# Side-chain choices for a minibinder against an OmpH family protein

The target, an OmpH family outer membrane protein from an Acidobacteriota bacterium, posed a problem of mixed chemistry. Its largely helical site set phenylalanines, leucines and isoleucines among charged and polar side chains, so a binder had to cover nonpolar surface while accommodating groups that normally face water. All structures and outcomes here were computational predictions, untested by experiment.

Target sequence: MKKTILLVLMGFSFLGLAQEPIKIGIVNGDVVIQQSIKGKRFFEKFKAFNEKKTEEIKAKIETFKKMESDFQAKAQSLSEEKRQATAREMQNLQTEIKRLQEDAKRESDAMLNEALAGFQKDLAPIIQDLAQKEKYDMVVNDGPGSNFLYYSARVNITGKVIELYDATVKD

The starting design was a 79-residue minibinder that met the target with two helices and the loop between them.

Starting sequence: SSEDDAAEEKALEEELKQLKEDLAYYKRELDKAFGFGDDGREINTELDGFAIFNTRMTIRALKAEIRATEAALRRVRAR

The predicted pose of the binder on its target:
């Protein structure tokens, strides 16, 4: 009986060895960006920039709207020379407003795109080092276009990535 | 089956169409947030920096979903 039990255990040990299960991590990159210190700092700067630009443009739009209203109210009493001068001023202001809008949109787009590229550059080595240290075989982004129906909290490493990213921030 | 493949292809084509329409909608909303009118002559007075950020994040998400749906459609068509 003792020899039979020992032989079974020895046979199981030799024939029963299996590879370690695959280890997968899931990261929501957008949540990392939105909840990290660097992400939050960028979004405050981005909001402030856009608010400043839109306030500047809005002030000029209000000036244009007032010129337009005054012109409609007074056009009959103006000389032809004054009507033409007012129309030129309104056209020049409209051109300036359009230029400011195009410039603000371009600068806002560049600021966001540069920041998103910077976050990807920062996060790549953090995720790679985490995966190597924790022995992840694969790390997958959970984002738009993903088809995850379910994964457990154990495979979700988003919070850990945020913690590691925030640890790189100096006061 | 080929009948199942044809049904899946049609569903993906409908999804792709909806995603592209949503993308066009949000691109226009982004332009409005910067004060552009529909034809470039109207000037929108509702400008909001927070709306600009949210709209750009939505556009980014839609572009990623379009790429994923296009890839799925190519796979079905290759069967």
């Amino acid at each position: 009986m003792k020899k039979t039990i020992l032989l079974v255990l020895m046979g199981f040990s030799f024939l029963g060895l299996a590879q370690e299960p695959i280890k997968i991590g899931i990261v929501n990159g957008d949540v990392v960006i939105q909840q990290s210190i660097k992400g939050k700092r960028f979004f405050e700067k981005f909001k402030a920039f856009n608010e400043k630009k839109t306030e500047e443009i809005k002030a000029k739009i209000e000036t244009f709207k007032k010129m337009e209203s005054d012109f409609q109210a007074k056009a009959q009493s103006l000389s032809e020379e004054k009507r033409q001068a007012t129309a030129r001023e309104m056209q020049n202001l409209q051109t300036e407003i359009k230029r400011l809008q195009e410039d603000a949109k371009r600068e806002s787009d560049a600021m966001l795109n540069e920041a998103l590229a910077g976050f990807q550059k920062d996060l790549a080595p953090i995720i790679q080092d985490l995966a190597q240290k924790e022995k992840y075989d694969m790390v997958v982004n959970d984002g738009p276009g993903s088809n995850f129906l379910y994964y457990s909290a154990r495979v979700n490493i988003t919070g850990k990535v945020i913690e590691l990213y925030d640890a790189t921030v100096k006061d | 089956s080929s009948e199942d493949d044809a049904a899946e292809e049609k569903a993906l084509e409908e999804e792709l169409k909806q995603l592209k329409e949503d993308l066009a909608y949000y691109k226009r909303e982004l332009d409005k947030a910067f004060g552009f009118g529909d034809d470039g002559r109207e000037i929108n007075t509702e400008l909001d920096g927070f709306a600009i950020f949210n709209t750009r994040m939505t556009i980014r998400a839609l572009k990623a979903e379009i790429r994923a749906t296009e890839a799925a459609l190519r796979r079905v068509r290759a069967r």

Each trial mutated the baseline, meaning the best design up to that point, and was compared with it.

## 1. R60N

Binder R60, in the second helix, formed a salt bridge with target D30. With asparagine in its place, the design was less likely to bind, by the model. The variant could not be placed reliably on the target, so its contacts were unknown. A short, neutral amide probably lacked the reach and charge that arginine supplied.

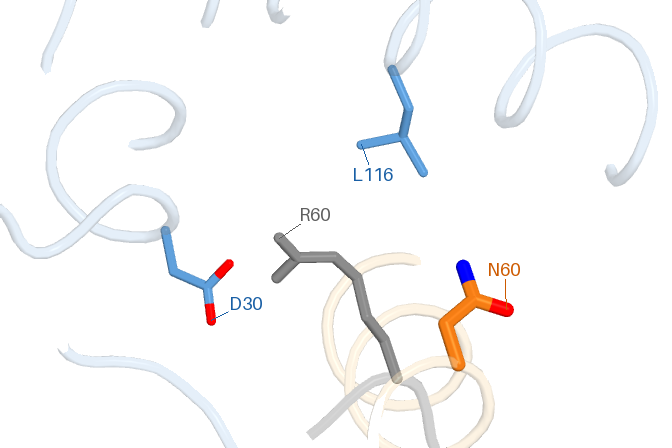
R60N with target D30 and L116, showing the old side chain in gray, the new one in orange and target residues in blue. Throughout, dashed lines are the polar contacts of just the one model drawn; a bond that most other predictions lack is treated as absent in the text.

## 2. R60K

Lysine replaced the same arginine, keeping a positive charge opposite target D30. This variant was inferior by the score, and R60 stayed. Its position on the target was also uncertain. Charge alone seemed insufficient, which suggested a role for arginine's greater length or its broad, hydrogen-bonding guanidinium group.

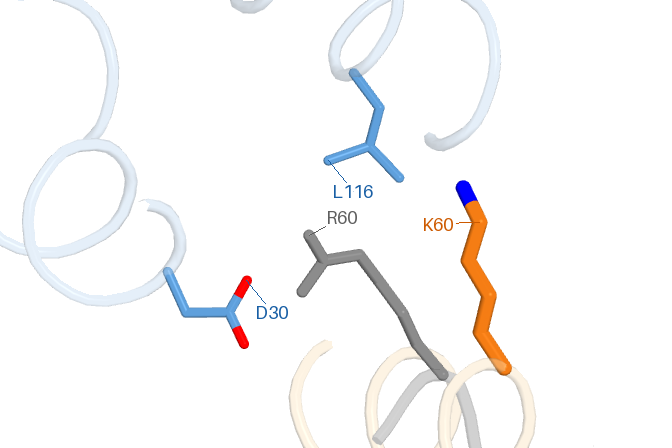
R60K with target D30 and L116.

## 3. G49S

Binder G49, in the second helix, only grazed target N50. Mutating it to serine left the design about as likely to bind, by the model, and glycine was retained. Serine lay against target F46 and K47, and the binder shifted. Gains elsewhere, including hydrogen bonds to target Q34 and N113, may have offset losses that included a hydrogen bond to target Q101.

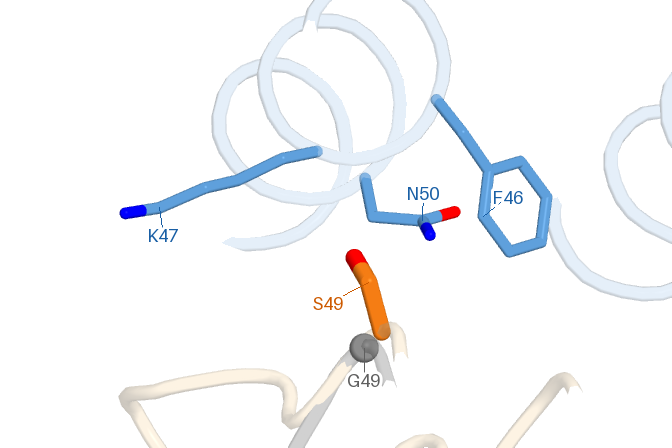
G49S with target F46, K47 and N50, the old binder overlaid on the new pose.

## 4. F34D

Binder F34, in the first helix, rested against target A104, K105 and S108 and made a backbone hydrogen bond to target Q101. Aspartate there was inferior by the score and was dropped. No dependable pose emerged. The mutation probably removed useful nonpolar surface and introduced a carboxylate that was costly to bury.

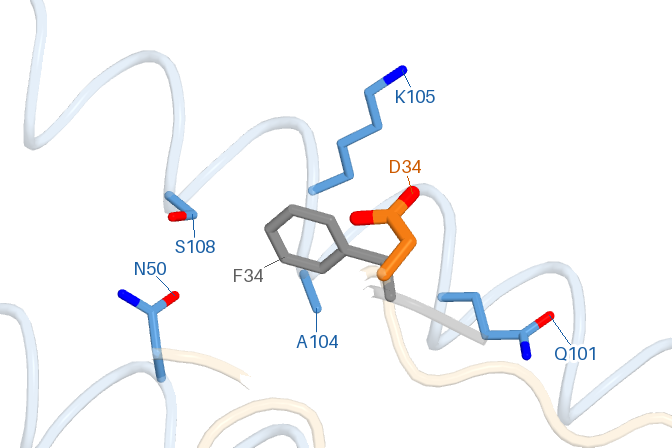
F34D overlaid on the earlier design's pose, with target N50, Q101, A104, K105 and S108.

## 5. F36L

In the binder's loop, F36 contacted target Q101, E102 and K105. With leucine substituted, the design was far more likely to bind, by the model, and became the baseline. Leucine kept the same partners, while binder R41 gained a salt bridge to target E68. The contacts did not readily explain so large a gain, though a smaller aliphatic side chain may have let the loop settle more comfortably.

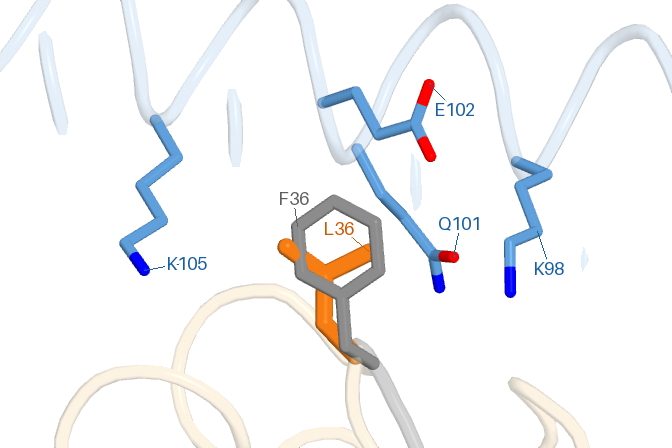
F36L with target K98, Q101, E102 and K105.

## 6. G49N

Asparagine replaced binder G49, which in this baseline made only glancing contact with target F43, F46, K47, N50 and E51. The result was inferior by the score. Asparagine met target F46 and K47 and hydrogen-bonded to target N50, but the binder moved, losing its hydrogen bond to target Q101 and its salt bridge to target E68. Making room for the amide apparently cost more than the new contacts returned.

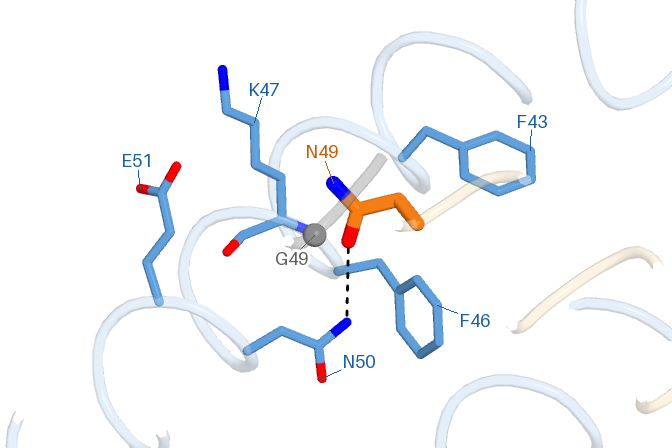
G49N with target F43, F46, K47, N50 and E51.

## 7. R56M

Binder R56, in the second helix, lay against target S108, D109 and L112. It formed a salt bridge with that aspartate and hydrogen bonds to target S108 and the backbone of target K105. Methionine in its place was superior by the score and was carried forward.

Methionine covered target S108, D109 and L112 without the polar bonds. Binder M57 also reached target L112, and binder R60 exchanged its salt bridge with target D30 for a hydrogen bond to target N113. A flexible nonpolar chain probably suited the surface around target L112 better than a partly buried charge.

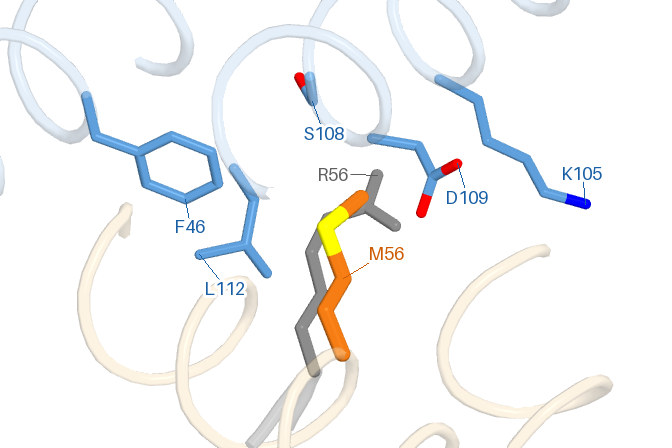
R56M with target F46, K105, S108, D109 and L112.

## 8. L36Y

Binder L36, now touching target Q101 and E102, was mutated to tyrosine. The design was far less likely to bind, by the model, so leucine remained. Tyrosine kept those contacts and added hydrogen bonds to target E102 and the backbone of target K98. However, binder F53 lost target F42, and binder M57 lost target L116. Together with F36L, this suggested that an aromatic ring here interfered with the seating of the wider interface.

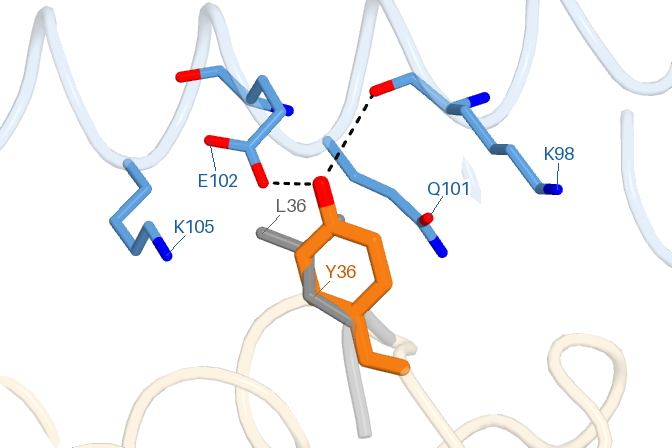
L36Y with target K98, Q101, E102 and K105.

## 9. E65D

Binder E65, in the second helix, brushed G145 in a target loop. Shortening it to aspartate gave a design roughly level with the baseline by the score, and it was not adopted. Aspartate hydrogen-bonded to the backbone of target G145, but at the edge of the interface that bond may simply have replaced one to water.

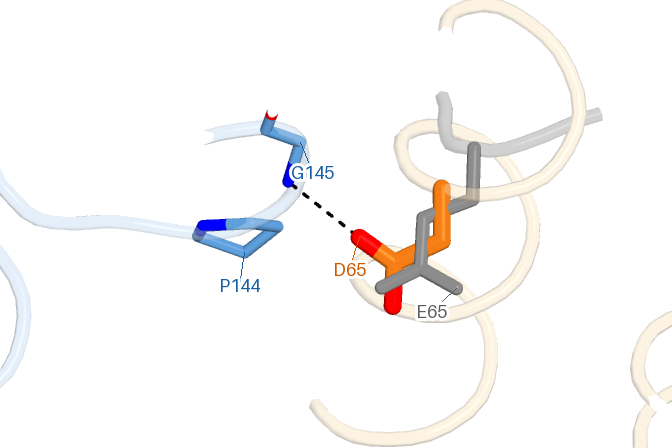
E65D with target P144 and G145.

## 10. I52V and E65F

This trial changed binder I52, which contacted target F46 and N50, to valine, and binder E65, beside target G145, to phenylalanine. The pair was inferior by the score and was set aside. Valine kept target F46 but lost target N50, while phenylalanine lay across target P144 and G145. Reduced packing by valine was a plausible cause, although this trial alone could not separate the mutations.

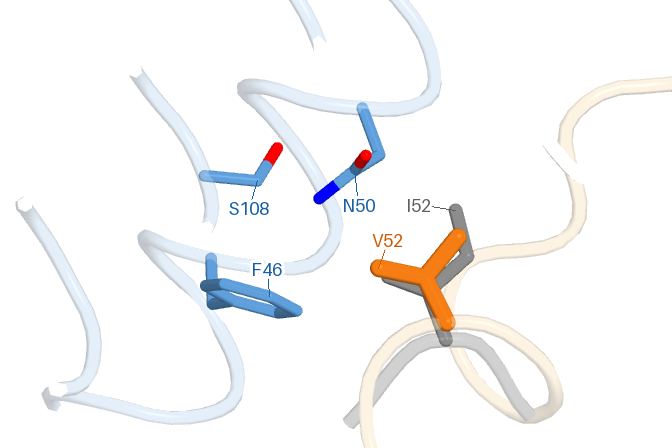
I52V with target F46, N50 and S108.

## 11. A33L and F50E

Binder A33, in the first helix, had no persistent target contact and became leucine. Binder F50, in the second, touched target F43 and became glutamate. By the model, this design was more likely to bind, and both mutations entered the baseline.

Leucine also lacked a regular target partner, glutamate still met target F43, and binder L47 gained contact with target N50. These small changes explained little. Leucine may have stabilized the binder, or glutamate may have suited a partly exposed position, but neither could be credited separately.

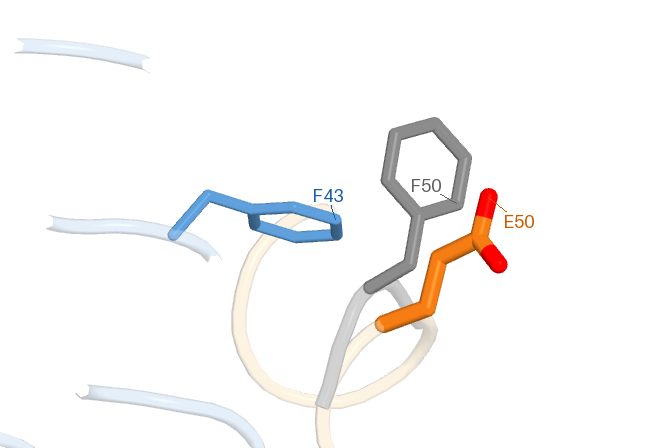
F50E with target F43.

## 12. M56Q

Binder M56, covering target S108, D109 and L112, was exchanged for glutamine, a polar residue of similar length. The variant was less likely to bind, by the model. Glutamine hydrogen-bonded to target S108 and still touched target L112, but no longer lay against target D109. As with arginine, polar bonding seemed a poor substitute for methionine's nonpolar coverage.

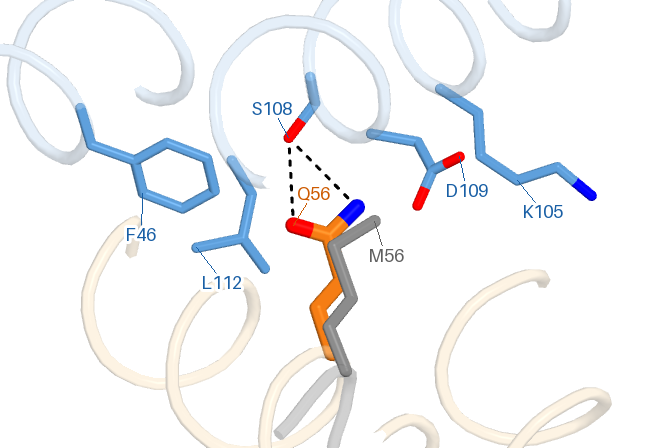
M56Q with target F46, K105, S108, D109 and L112.

## 13. G49M

Methionine replaced binder G49, which lightly touched target F46, K47 and N50. By the score, this design was far inferior. Methionine pressed against target K47 and N50, and other contacts rearranged: binder L47 lost its backbone hydrogen bond to target T54, and binder F34 lost target S108. Although tested on different baselines, serine, asparagine and methionine fared progressively worse, suggesting that space here was limited.

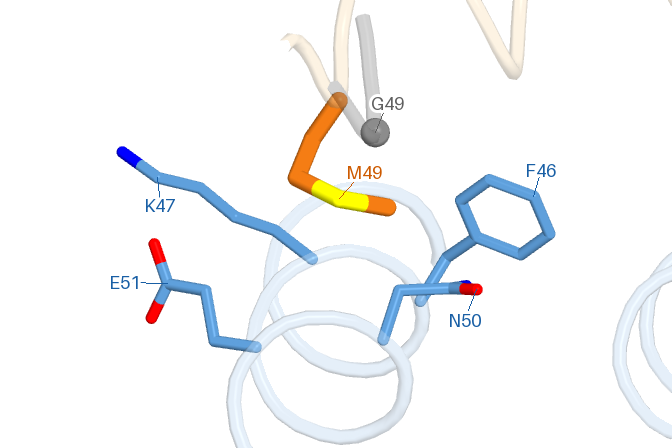
G49M with target F46, K47, N50 and E51.

## 14. E65F

Binder E65, now resting on target P144, was mutated to phenylalanine on its own. The design was about equally likely to bind, by the model, and the baseline stood. The ring covered target P144 and G145 without evident benefit. This pointed to I52V as the likelier liability in trial 10, though the baseline had since changed.

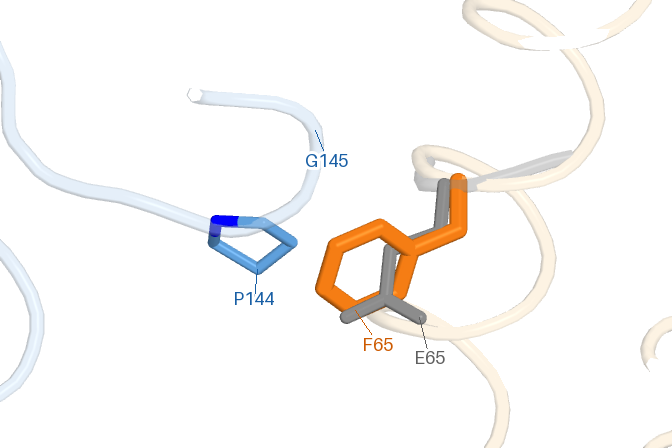
E65F with target P144 and G145.

## 15. L47G and M56K

Glycine replaced binder loop residue L47, which touched target N50 and made a backbone hydrogen bond to target T54. Lysine simultaneously replaced binder M56 over target S108, D109 and L112. The combination was inferior by the score.

Glycine held no lasting contact. Lysine met target F46, S108 and L112 and formed a salt bridge with target D109, but the binder's contacts with target F42 and L116 were reduced. A penalty for lysine would have matched the arginine and glutamine results, but L47G could also have contributed.

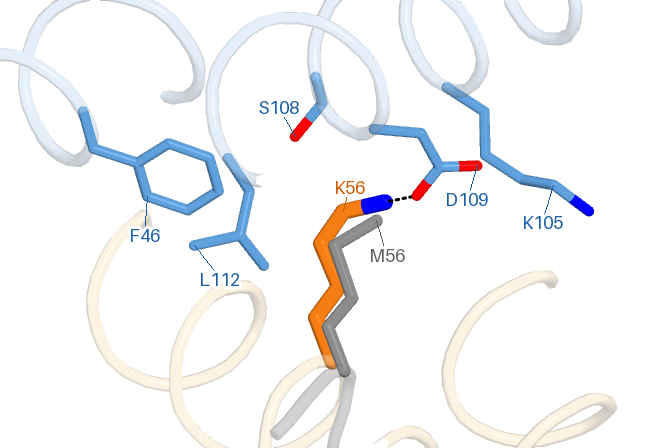
M56K with target F46, K105, S108, D109 and L112.

## 16. T45V and L47G

Binder T45, in the loop against target K58 and I61, became valine, while binder L47, contacting target N50 and T54, again became glycine. The variant was comparable to the baseline by the score and was not kept.

Valine spread across target T54, I57, K58 and I61, whereas glycine only skimmed target T54. Either the leucine was dispensable or valine compensated for it. The result cast further suspicion on M56K in trial 15 without isolating it.

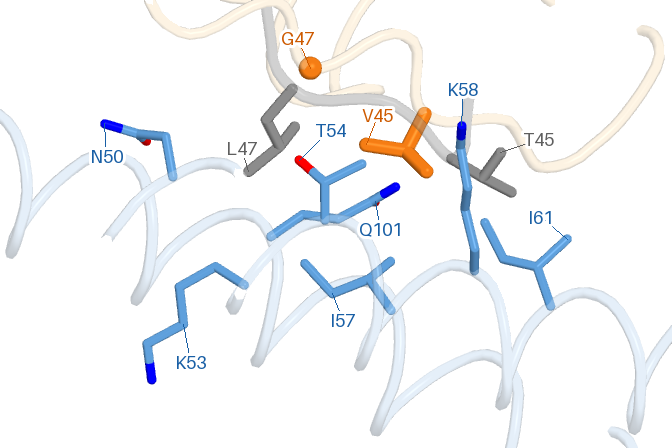
T45V and L47G with target N50, K53, T54, I57, K58, I61 and Q101.

## The final design and what the predictions favored

The best design came from trial 11 and carried A33L, F36L, F50E and R56M. It was far more likely to bind than the start, by the model, and its interface was predicted with confidence.

Final sequence: SSEDDAAEEKALEEELKQLKEDLAYYKRELDKLFGLGDDGREINTELDGEAIFNTMMTIRALKAEIRATEAALRRVRAR

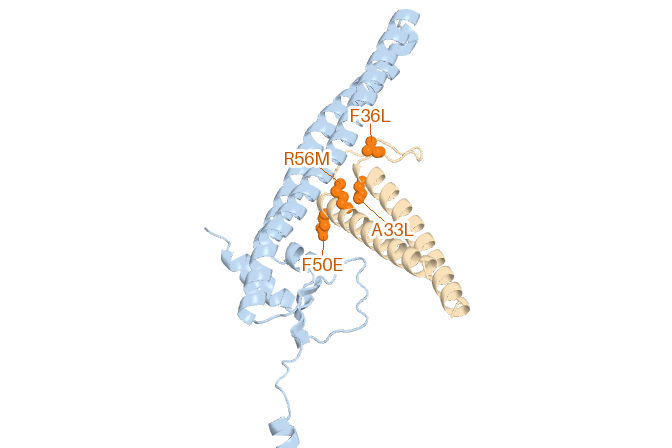
The whole final complex, with the target in pale blue, the binder in pale orange and side chains that differ from the start as orange spheres.

The predictions favored a nonpolar center on the binder's second helix, where I52, F53, M56 and M57 together covered target F42, F43, F46, L112 and L116. Methionine was preferred to polar or charged residues at binder position 56, and isoleucine was probably preferable to valine at 52. At binder position 60, arginine outranked lysine and asparagine, although its polar partner later changed from target D30 to N113.

Beside that center, binder D31 paired with target K105, a contact no mutation tested directly. The predictions favored phenylalanine over aspartate at binder position 34 and strongly favored leucine over aromatic rings at 36. Binder L33 and E50 were supported only as a pair, while binder position 65 tolerated both acidic and aromatic residues.

The main things to avoid, by the model, were side chains larger than serine at binder position 49, rings at 36, and polar bonds gained at the expense of nonpolar packing at 56.